We began with a 63-residue helical minibinder and its target, an ester cyclase from Halobacteria, or possibly one domain of it.

Target: MVTIGDENKELVRRVNDGLNEQSREVFAALHADDVVVHDGSEEIRGIDAALEHESELWTAFPDIHHTLETVLADGDEVAYRFTATGTHEGPFHGVPPTGRAFEITGHGSVRIEDGELAEVWLDYDALGMLRQLGVVDSPSE

Starting design: SLSAEEYEKMSKEELMAAVDQVDDPEDYNRIAQVILERGGVSSSFLRRILSRKAKIMEEEAAQ

This is the structural model for those sequences.
Amino acid sequence: MVTIGDENKELVRRVNDGLNEQSREVFAALHADDVVVHDGSEEIRGIDAALEHESELWTAFPDIHHTLETVLADGDEVAYRFTATGTHEGPFHGVPPTGRAFEITGHGSVRIEDGELAEVWLDYDALGMLRQLGVVDSPSE
Amino acid sequence: SLSAEEYEKMSKEELMAAVDQVDDPEDYNRIAQVILERGGVSSSFLRRILSRKAKIMEEEAAQ
């Protein structure tokens, strides 16, 4: 027997697979046109802006990879914990590629409506990422 | 330049204005760490932090 929670978790796994394949087509198919992504204290509104944000990451980190660790569903919401890795091989907001790798963790949740992601909340270790990339100094010994 | 303790007393808006103007790499690191340790990651804050780093790197390379 397949539950609504099982279906919603599978949708999130499909979204994650599409991100790892860097597929604009899969991203657009699985997100609502008017999706809202809560990016820290700001909002990214609409599928075009959300894709632009993702494509900036794909340019900077061509091998970026997200591994879903814990996935939990309740009703139309799914929460997850993830690990993200990447190698800085393209320009990232003007910083030329350093060749350094990062490995960080994060959390997110989504609200699903009509089989698509309608709203996304994302929080991740940005300080850790920037330290690993050498943009910000690590604590000295 | 200011100490880490002095930056820690500043508002986020003041810190972002400071990072936009900083030339000294050591000051850059102090300011950026205070911003990032407060949490609430946004694309616009990351862009400004990274863009300033890029400018500092360009100036160092020109010397």
């Amino acid at each position: 027997m397949v539950t609504i929670g099982d279906e919603n978790k599978e949708l999130v796994r499909r979204v994650n697979d599409g991100l790892n394949e860097q597929s604009r087509e899969v991203f657009a198919a699985l997100h609502a046109d008017d999706v809202v992504v809560h990016d820290g204290s700001e909002e990214i509104r609409g599928i075009d802006a959300a894709l632009e944000h993702e494509s900036e990451l794909w340019t900077a980190f061509p091998d970026i990879h997200h591994t879903l660790e814990t996935v939990l569903a309740d009703g139309d919401e799914v929460a997850y914990r993830f690990t993200a890795t990447g190698t800085h091989e393209g320009p990232f907001h003007g910083v030329p590629p350093t060749g350094r790798a990062f490995e960080i963790t994060g959390h997110g949740s989504v609200r699903i409506e009509d089989g698509e992601l309608a709203e996304v909340w994302l929080d991740y270790d940005a300080l850790g990422m920037l330290r690993q990339l050498g943009v910000v100094d690590s604590p000295s010994e | 330049s200011l100490s880490a303790e002095e930056y820690e007393k500043m508002s986020k808006e003041e810190l972002m204005a400071a990072v936009d103007q900083v030339d000294d790499p050591e000051d850059y690191n102090r300011i950026a760490q205070v911003i990032l340790e407060r949490g609430g990651v946004s694309s616009s804050f990351l862009r400004r932090i990274l863009s300033r780093k890029a400018k500092i790197m360009e100036e160092e390379a020109a010397q």

Every structure and binding outcome here was predicted by computation, and none was measured.

The binder's third helix lay against target residues A126 to D137. Its fourth helix began beside the target's acidic D39 and E42, then ran along the target loop from F92 to P96. Each mutant was built on the best binder so far, the reference, and compared with it.

## Mutant 1

We changed L to F at position 50 and S to A at 51. The leucine had nestled among target F92, H93, V95, L130 and V135, while the serine grazed H93. The pair yielded a looser predicted binder and was dropped. Phenylalanine kept every partner except H93, suggesting that its rigid ring fitted this largely hydrophobic patch less well.

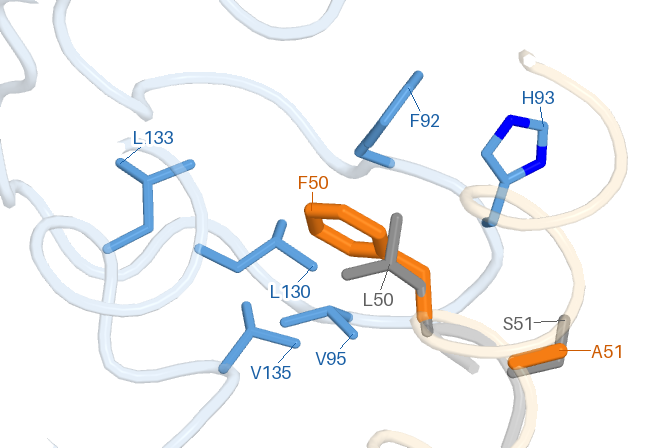
L to F at 50 and S to A at 51 near target F92, H93 and V95, with old side chains gray, new ones orange and target residues blue. These views use one predicted model apiece and draw its polar contacts as dashes; the discussion ignores those that don't recur across predictions.

## Mutant 2

Next came K to Q at position 53 and A to I at 54. The lysine had rested on target V95 and V135, the alanine on G94 and V95. The complex was predicted to form far less readily, and the reference stayed. No reliable pose emerged, though isoleucine may have crowded the target loop.

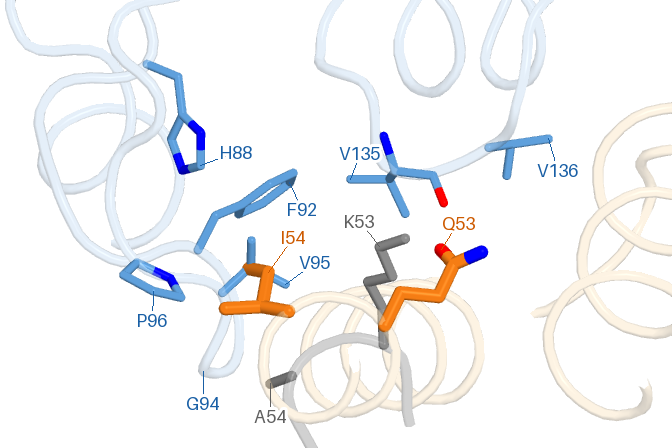
K to Q at 53 and A to I at 54, overlaid on the reference pose near target G94, V95 and V135.

## Mutant 3

We tried Y to R at position 28 and E to F at 37. The tyrosine had brushed target V135, while the glutamate touched L127 and formed a salt bridge with R131. The computed outlook was strongly negative, and neither was kept. The binder's placement was uncertain, but phenylalanine could not have preserved that charge pair.

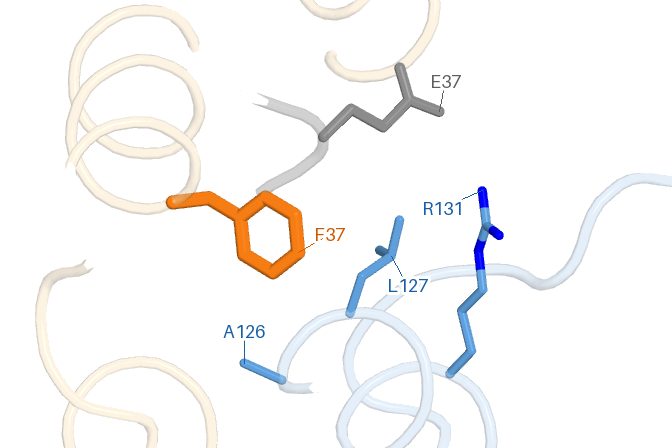
E to F at 37, overlaid on the reference pose near target L127 and R131.

## Mutant 4

Here we changed R to Q at position 47, which had leaned on target H93, and A to E at 54, beside target G94 and V95. Next to the reference, this mutant was predicted to bind far worse, and we discarded it. Without a dependable pose, the cause stayed open.

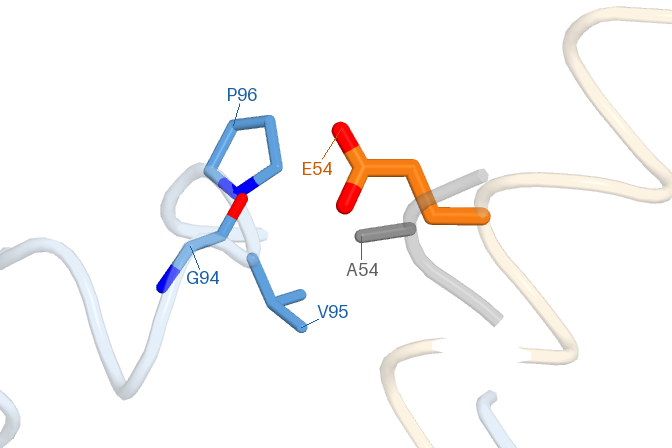
A to E at 54 near target G94, V95 and P96.

## Mutant 5

We paired L to A at position 36 with S to L at 43. The leucine had covered target A126, L127 and L130, and the serine had hydrogen-bonded to D39. The pair likely lost heavily on predicted binding and was set aside. It could not be placed reliably, but lost hydrophobic packing was one plausible cause.

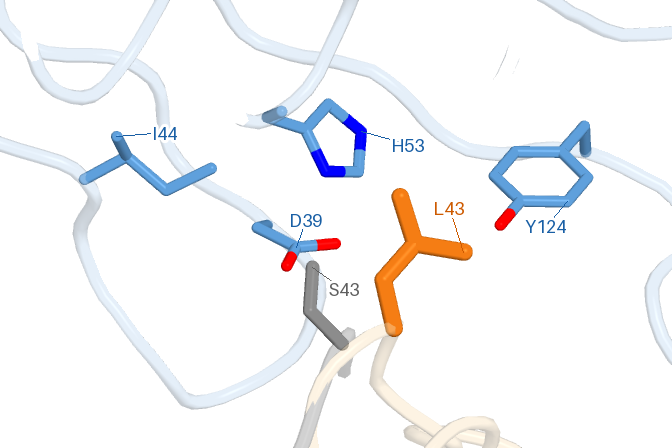
S to L at 43, overlaid on the reference pose near target D39, I44 and H53.

## Mutant 6

E to D at position 37 shortened the side chain that met target L127 and R131. The computed verdict was a loss, so glutamate stayed. Aspartate scarcely reached L127 and made no salt bridge, suggesting that the charge needed sufficient reach to be useful.

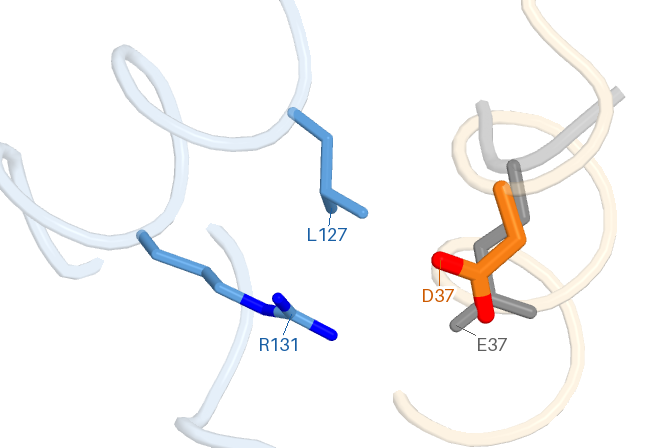
E to D at 37 near target L127 and R131.

## Mutant 7

In the loop before the binder's fourth helix, we changed G to N at position 40 and S to G at 42. The glycine had skimmed target G40 and S41, and the serine had rested on E42. This yielded a tighter predicted binder, which became the reference.

The asparagine packed against target S41 and hydrogen-bonded to it through the backbone. Binder S44 and F45 gained backbone hydrogen bonds to target E42, and binder L46 reached target Y124. Moving the flexible glycine may have let the loop settle closer.

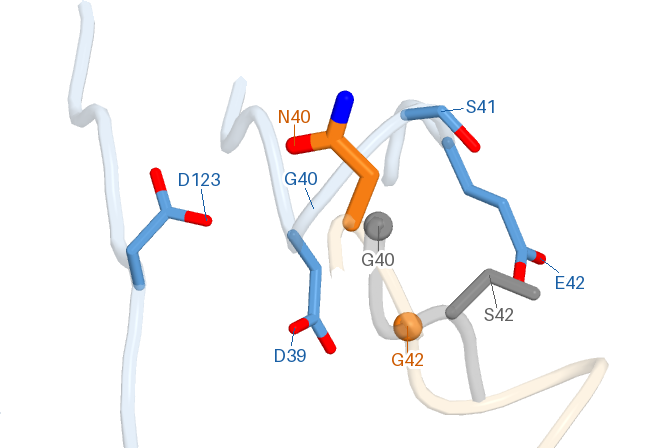
G to N at 40 and S to G at 42 near target G40, S41 and E42.

## Mutant 8

We then made N to Q at position 29 and G to S at 42. The asparagine had hydrogen-bonded to target D137, while the glycine grazed D39, G40 and E42. The complex was predicted to form about as readily, so the reference stood.

Glutamine bonded to the target backbone at V135 and D137. Serine bonded to target E42, but the recent gains at binder positions 44 to 46 vanished. These changes may have offset one another.

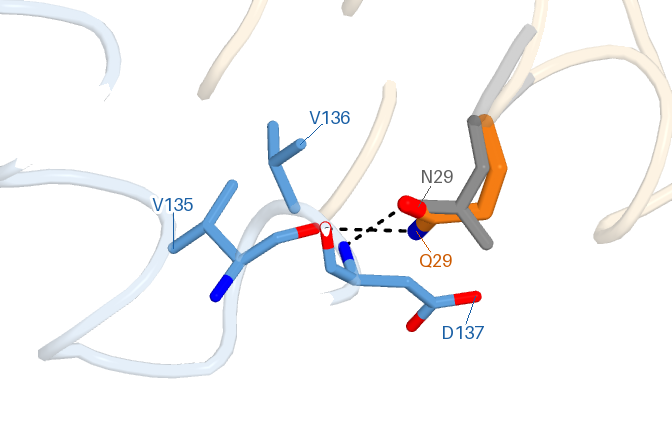
N to Q at 29 near target V135, V136 and D137.

## Mutant 9

K to R at position 12 altered a second-helix residue that only brushed target S41. The predicted outlook was positive, and we carried it forward. Arginine remained just as peripheral, although binder V41 now met target A126. Its own contacts did not explain the gain.

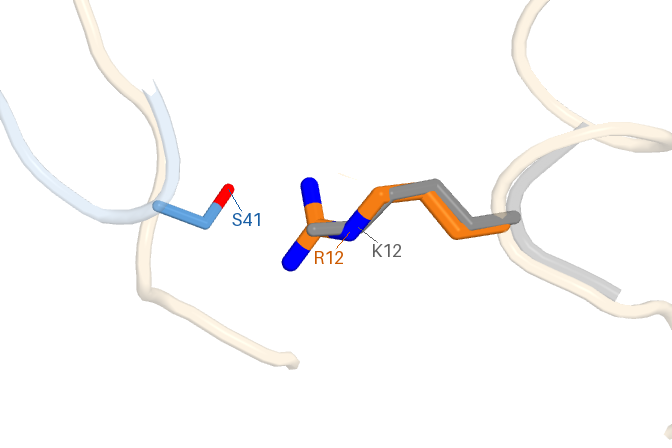
K to R at 12 near target S41.

## Mutant 10

We changed S to E at position 51, at the edge of target H93, and E to A at 59, which had no lasting contact. This mutant was expected to bind about as well as the reference and was not adopted. The new glutamate settled against H93, apparently to little effect.

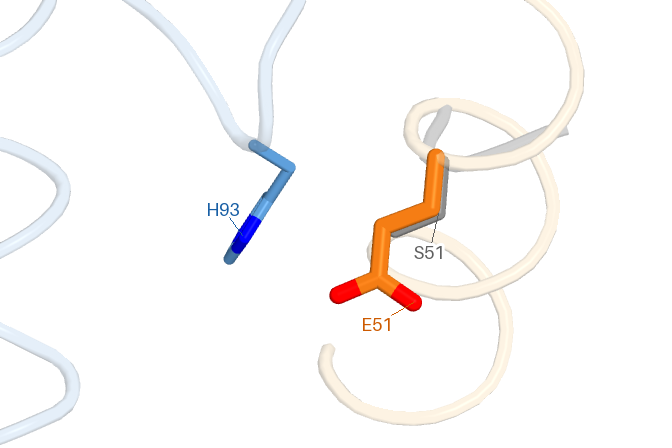
S to E at 51 near target H93.

## Mutant 11

L to K at position 36 replaced the leucine lying on target A126, L127, L130 and V136. It likely lost by a wide margin on predicted binding, so leucine stayed. There was no trustworthy pose, but burying a charge against those nonpolar side chains would probably have been costly.

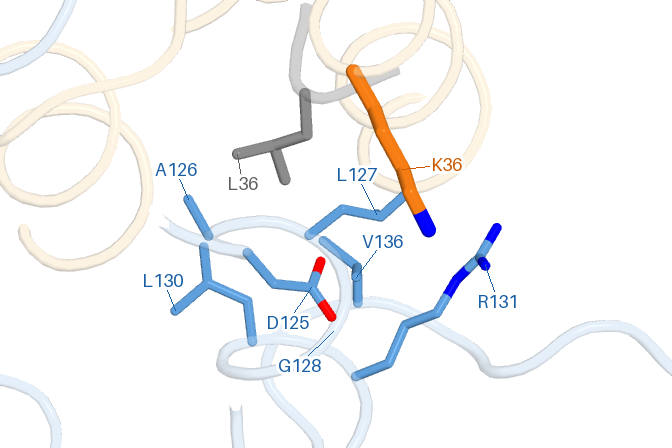
L to K at 36, overlaid on the reference pose near target A126, L127, L130 and V136.

## Mutant 12

We combined Y to F at position 28 with F to G at 45. The tyrosine had grazed target V135 and V136, while the phenylalanine lay against E42 and bonded to it through the backbone. The computed verdict was a gain, giving a new reference.

Binder F28 now packed against target V135, plausibly a better match without the hydroxyl. Binder G45 had no steady contact, and binder Q33 and N40 each gave up an interaction. Neither substitution could be credited alone.

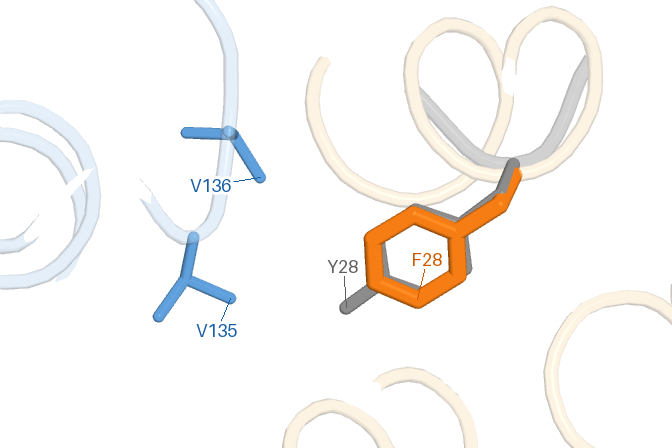
Y to F at 28 near target V135 and V136.

## Mutant 13

Q to T at position 33 replaced a residue hydrogen-bonded to target R131 and the D137 backbone. It yielded a binder predicted to be roughly equivalent, and we retained glutamine. Threonine only skimmed target R131 and V136, so those bonds seemed dispensable.

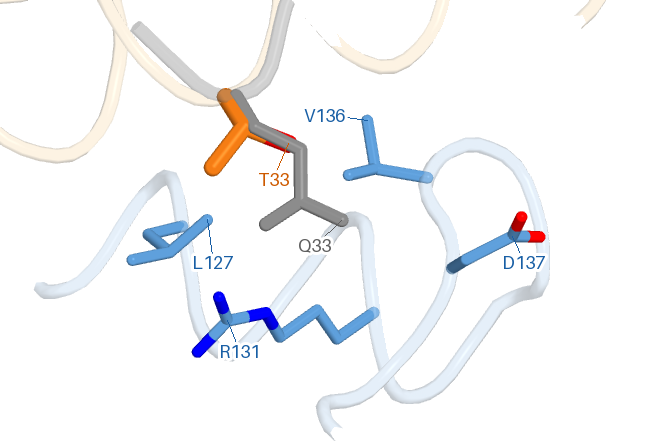
Q to T at 33 near target R131, V136 and D137.

## Mutant 14

We made D to E at position 23, which had no steady partner, and S to R at 44, which touched target E42. The modelled complex formed about as readily, leaving the reference unchanged. Arginine kept serine's packing and backbone hydrogen bond to E42, perhaps explaining why the side chain mattered little.

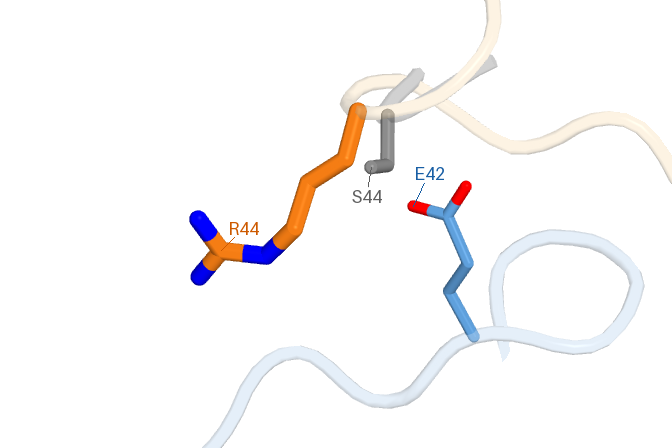
S to R at 44 near target E42.

## Mutant 15

Next were N to Y at position 29 and G to L at 42. The asparagine had bonded to target D137, and the glycine had brushed D39, G40 and Y124. The predicted outlook was strongly negative, and both were dropped.

Tyrosine lay along target V135 to D137 without those hydrogen bonds, and leucine made little contact. Target R131 also lost its links to binder Q33 and E37, so a disrupted polar network may have been responsible.

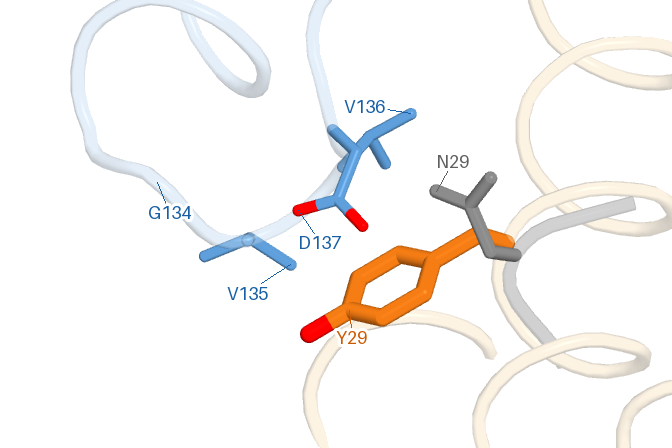
N to Y at 29 near target V135, V136 and D137.

## Mutant 16

We changed L to S at position 50 and K to E at 53, both of which had rested on the patch around target V95 and V135. The mutant was predicted to bind worse than the reference and was not kept.

Serine hardly reached the patch, and glutamate held only V135. Binder A54 and M57 lost target G94 and P96, respectively. New hydrogen bonds from binder N40 and S43 apparently could not replace that packing.

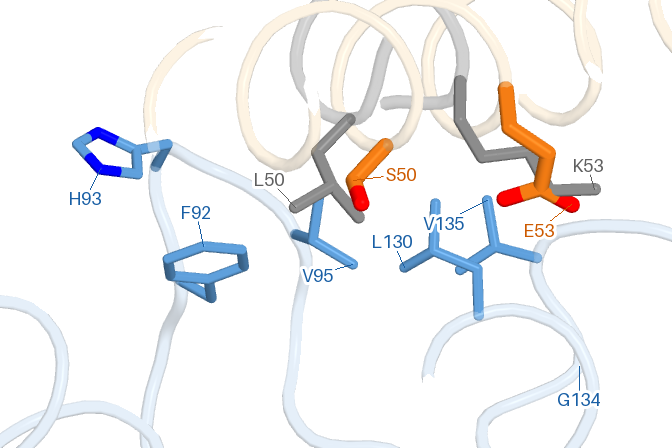
L to S at 50 and K to E at 53 near target F92, V95, L130 and V135.

## Mutant 17

We tried A to K at position 4, which had no lasting contact, and S to P at 43, which had hydrogen-bonded to target D39 and E42. The pair likely tied on predicted binding, so the reference remained. Proline, often tolerated at the start of a helix, packed against target D39, I44 and H53, perhaps compensating for the lost bonds.

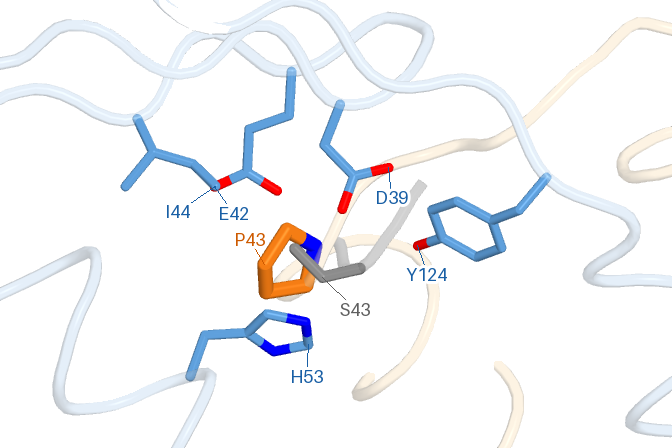
S to P at 43 near target D39, I44 and H53.

## Mutant 18

We changed L to I at position 50 and A to F at 54. The leucine had touched target H93 and its hydrophobic neighbours, the alanine G94 and V95. The computed verdict was a loss, and neither was adopted. Isoleucine lost H93, and phenylalanine traded target G94 for P96. Either change in shape may have spoiled the fit.

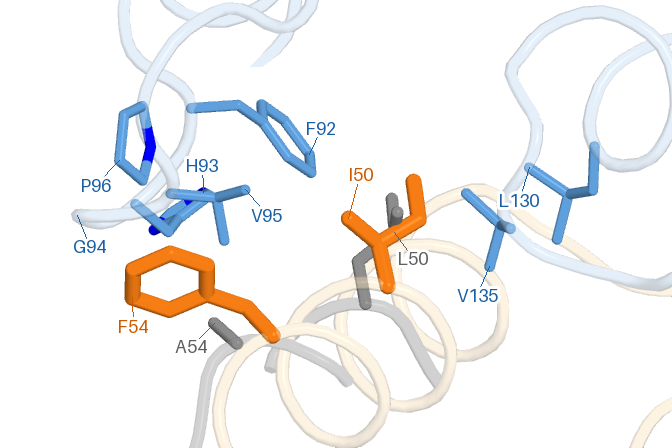
L to I at 50 and A to F at 54 near target H93, G94, V95 and P96.

## The design and its lessons

The best design was mutant 12, predicted to bind far better than the start, with a confidently modelled interface. It carried K to R at position 12, Y to F at 28, G to N at 40, S to G at 42 and F to G at 45.

Final design: SLSAEEYEKMSREELMAAVDQVDDPEDFNRIAQVILERGNVGSSGLRRILSRKAKIMEEEAAQ

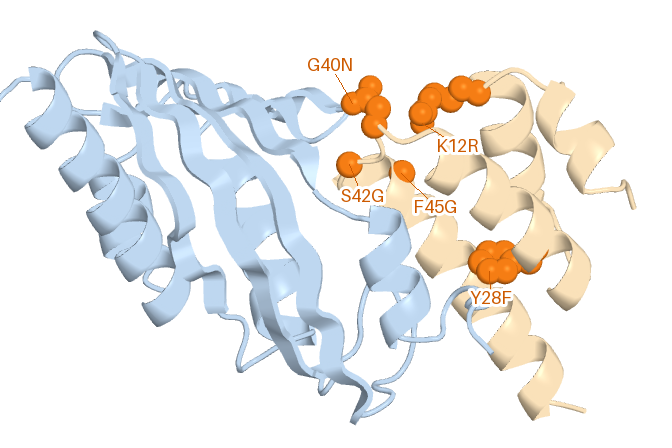
The whole final complex, with the target pale blue, the binder pale orange and side chains that differ from the start as orange spheres.

So what did this target want? The predictions favored two hydrophobic anchors: binder L36 on the target helix around L127, and binder L50 between target L130 and the F92 to V95 loop. Beside them, they favored an acid at binder position 37 long enough to reach target R131, and an amide at 29 to bond with target D137. They also favored binder N40 with G42, bringing backbone hydrogen bonds to target S41 and E42, and binder F28 with G45. Binder positions 33, 44 and 51 tolerated the changes tried, and 43 accepted proline.

The clearest things to avoid were lysine at 36 and a shorter acid at 37. On the less direct evidence of paired substitutions, the predictions also favored keeping leucine's shape at 50, lysine at 53 and a small alanine at 54, and avoiding bulky replacements at 29 and 42.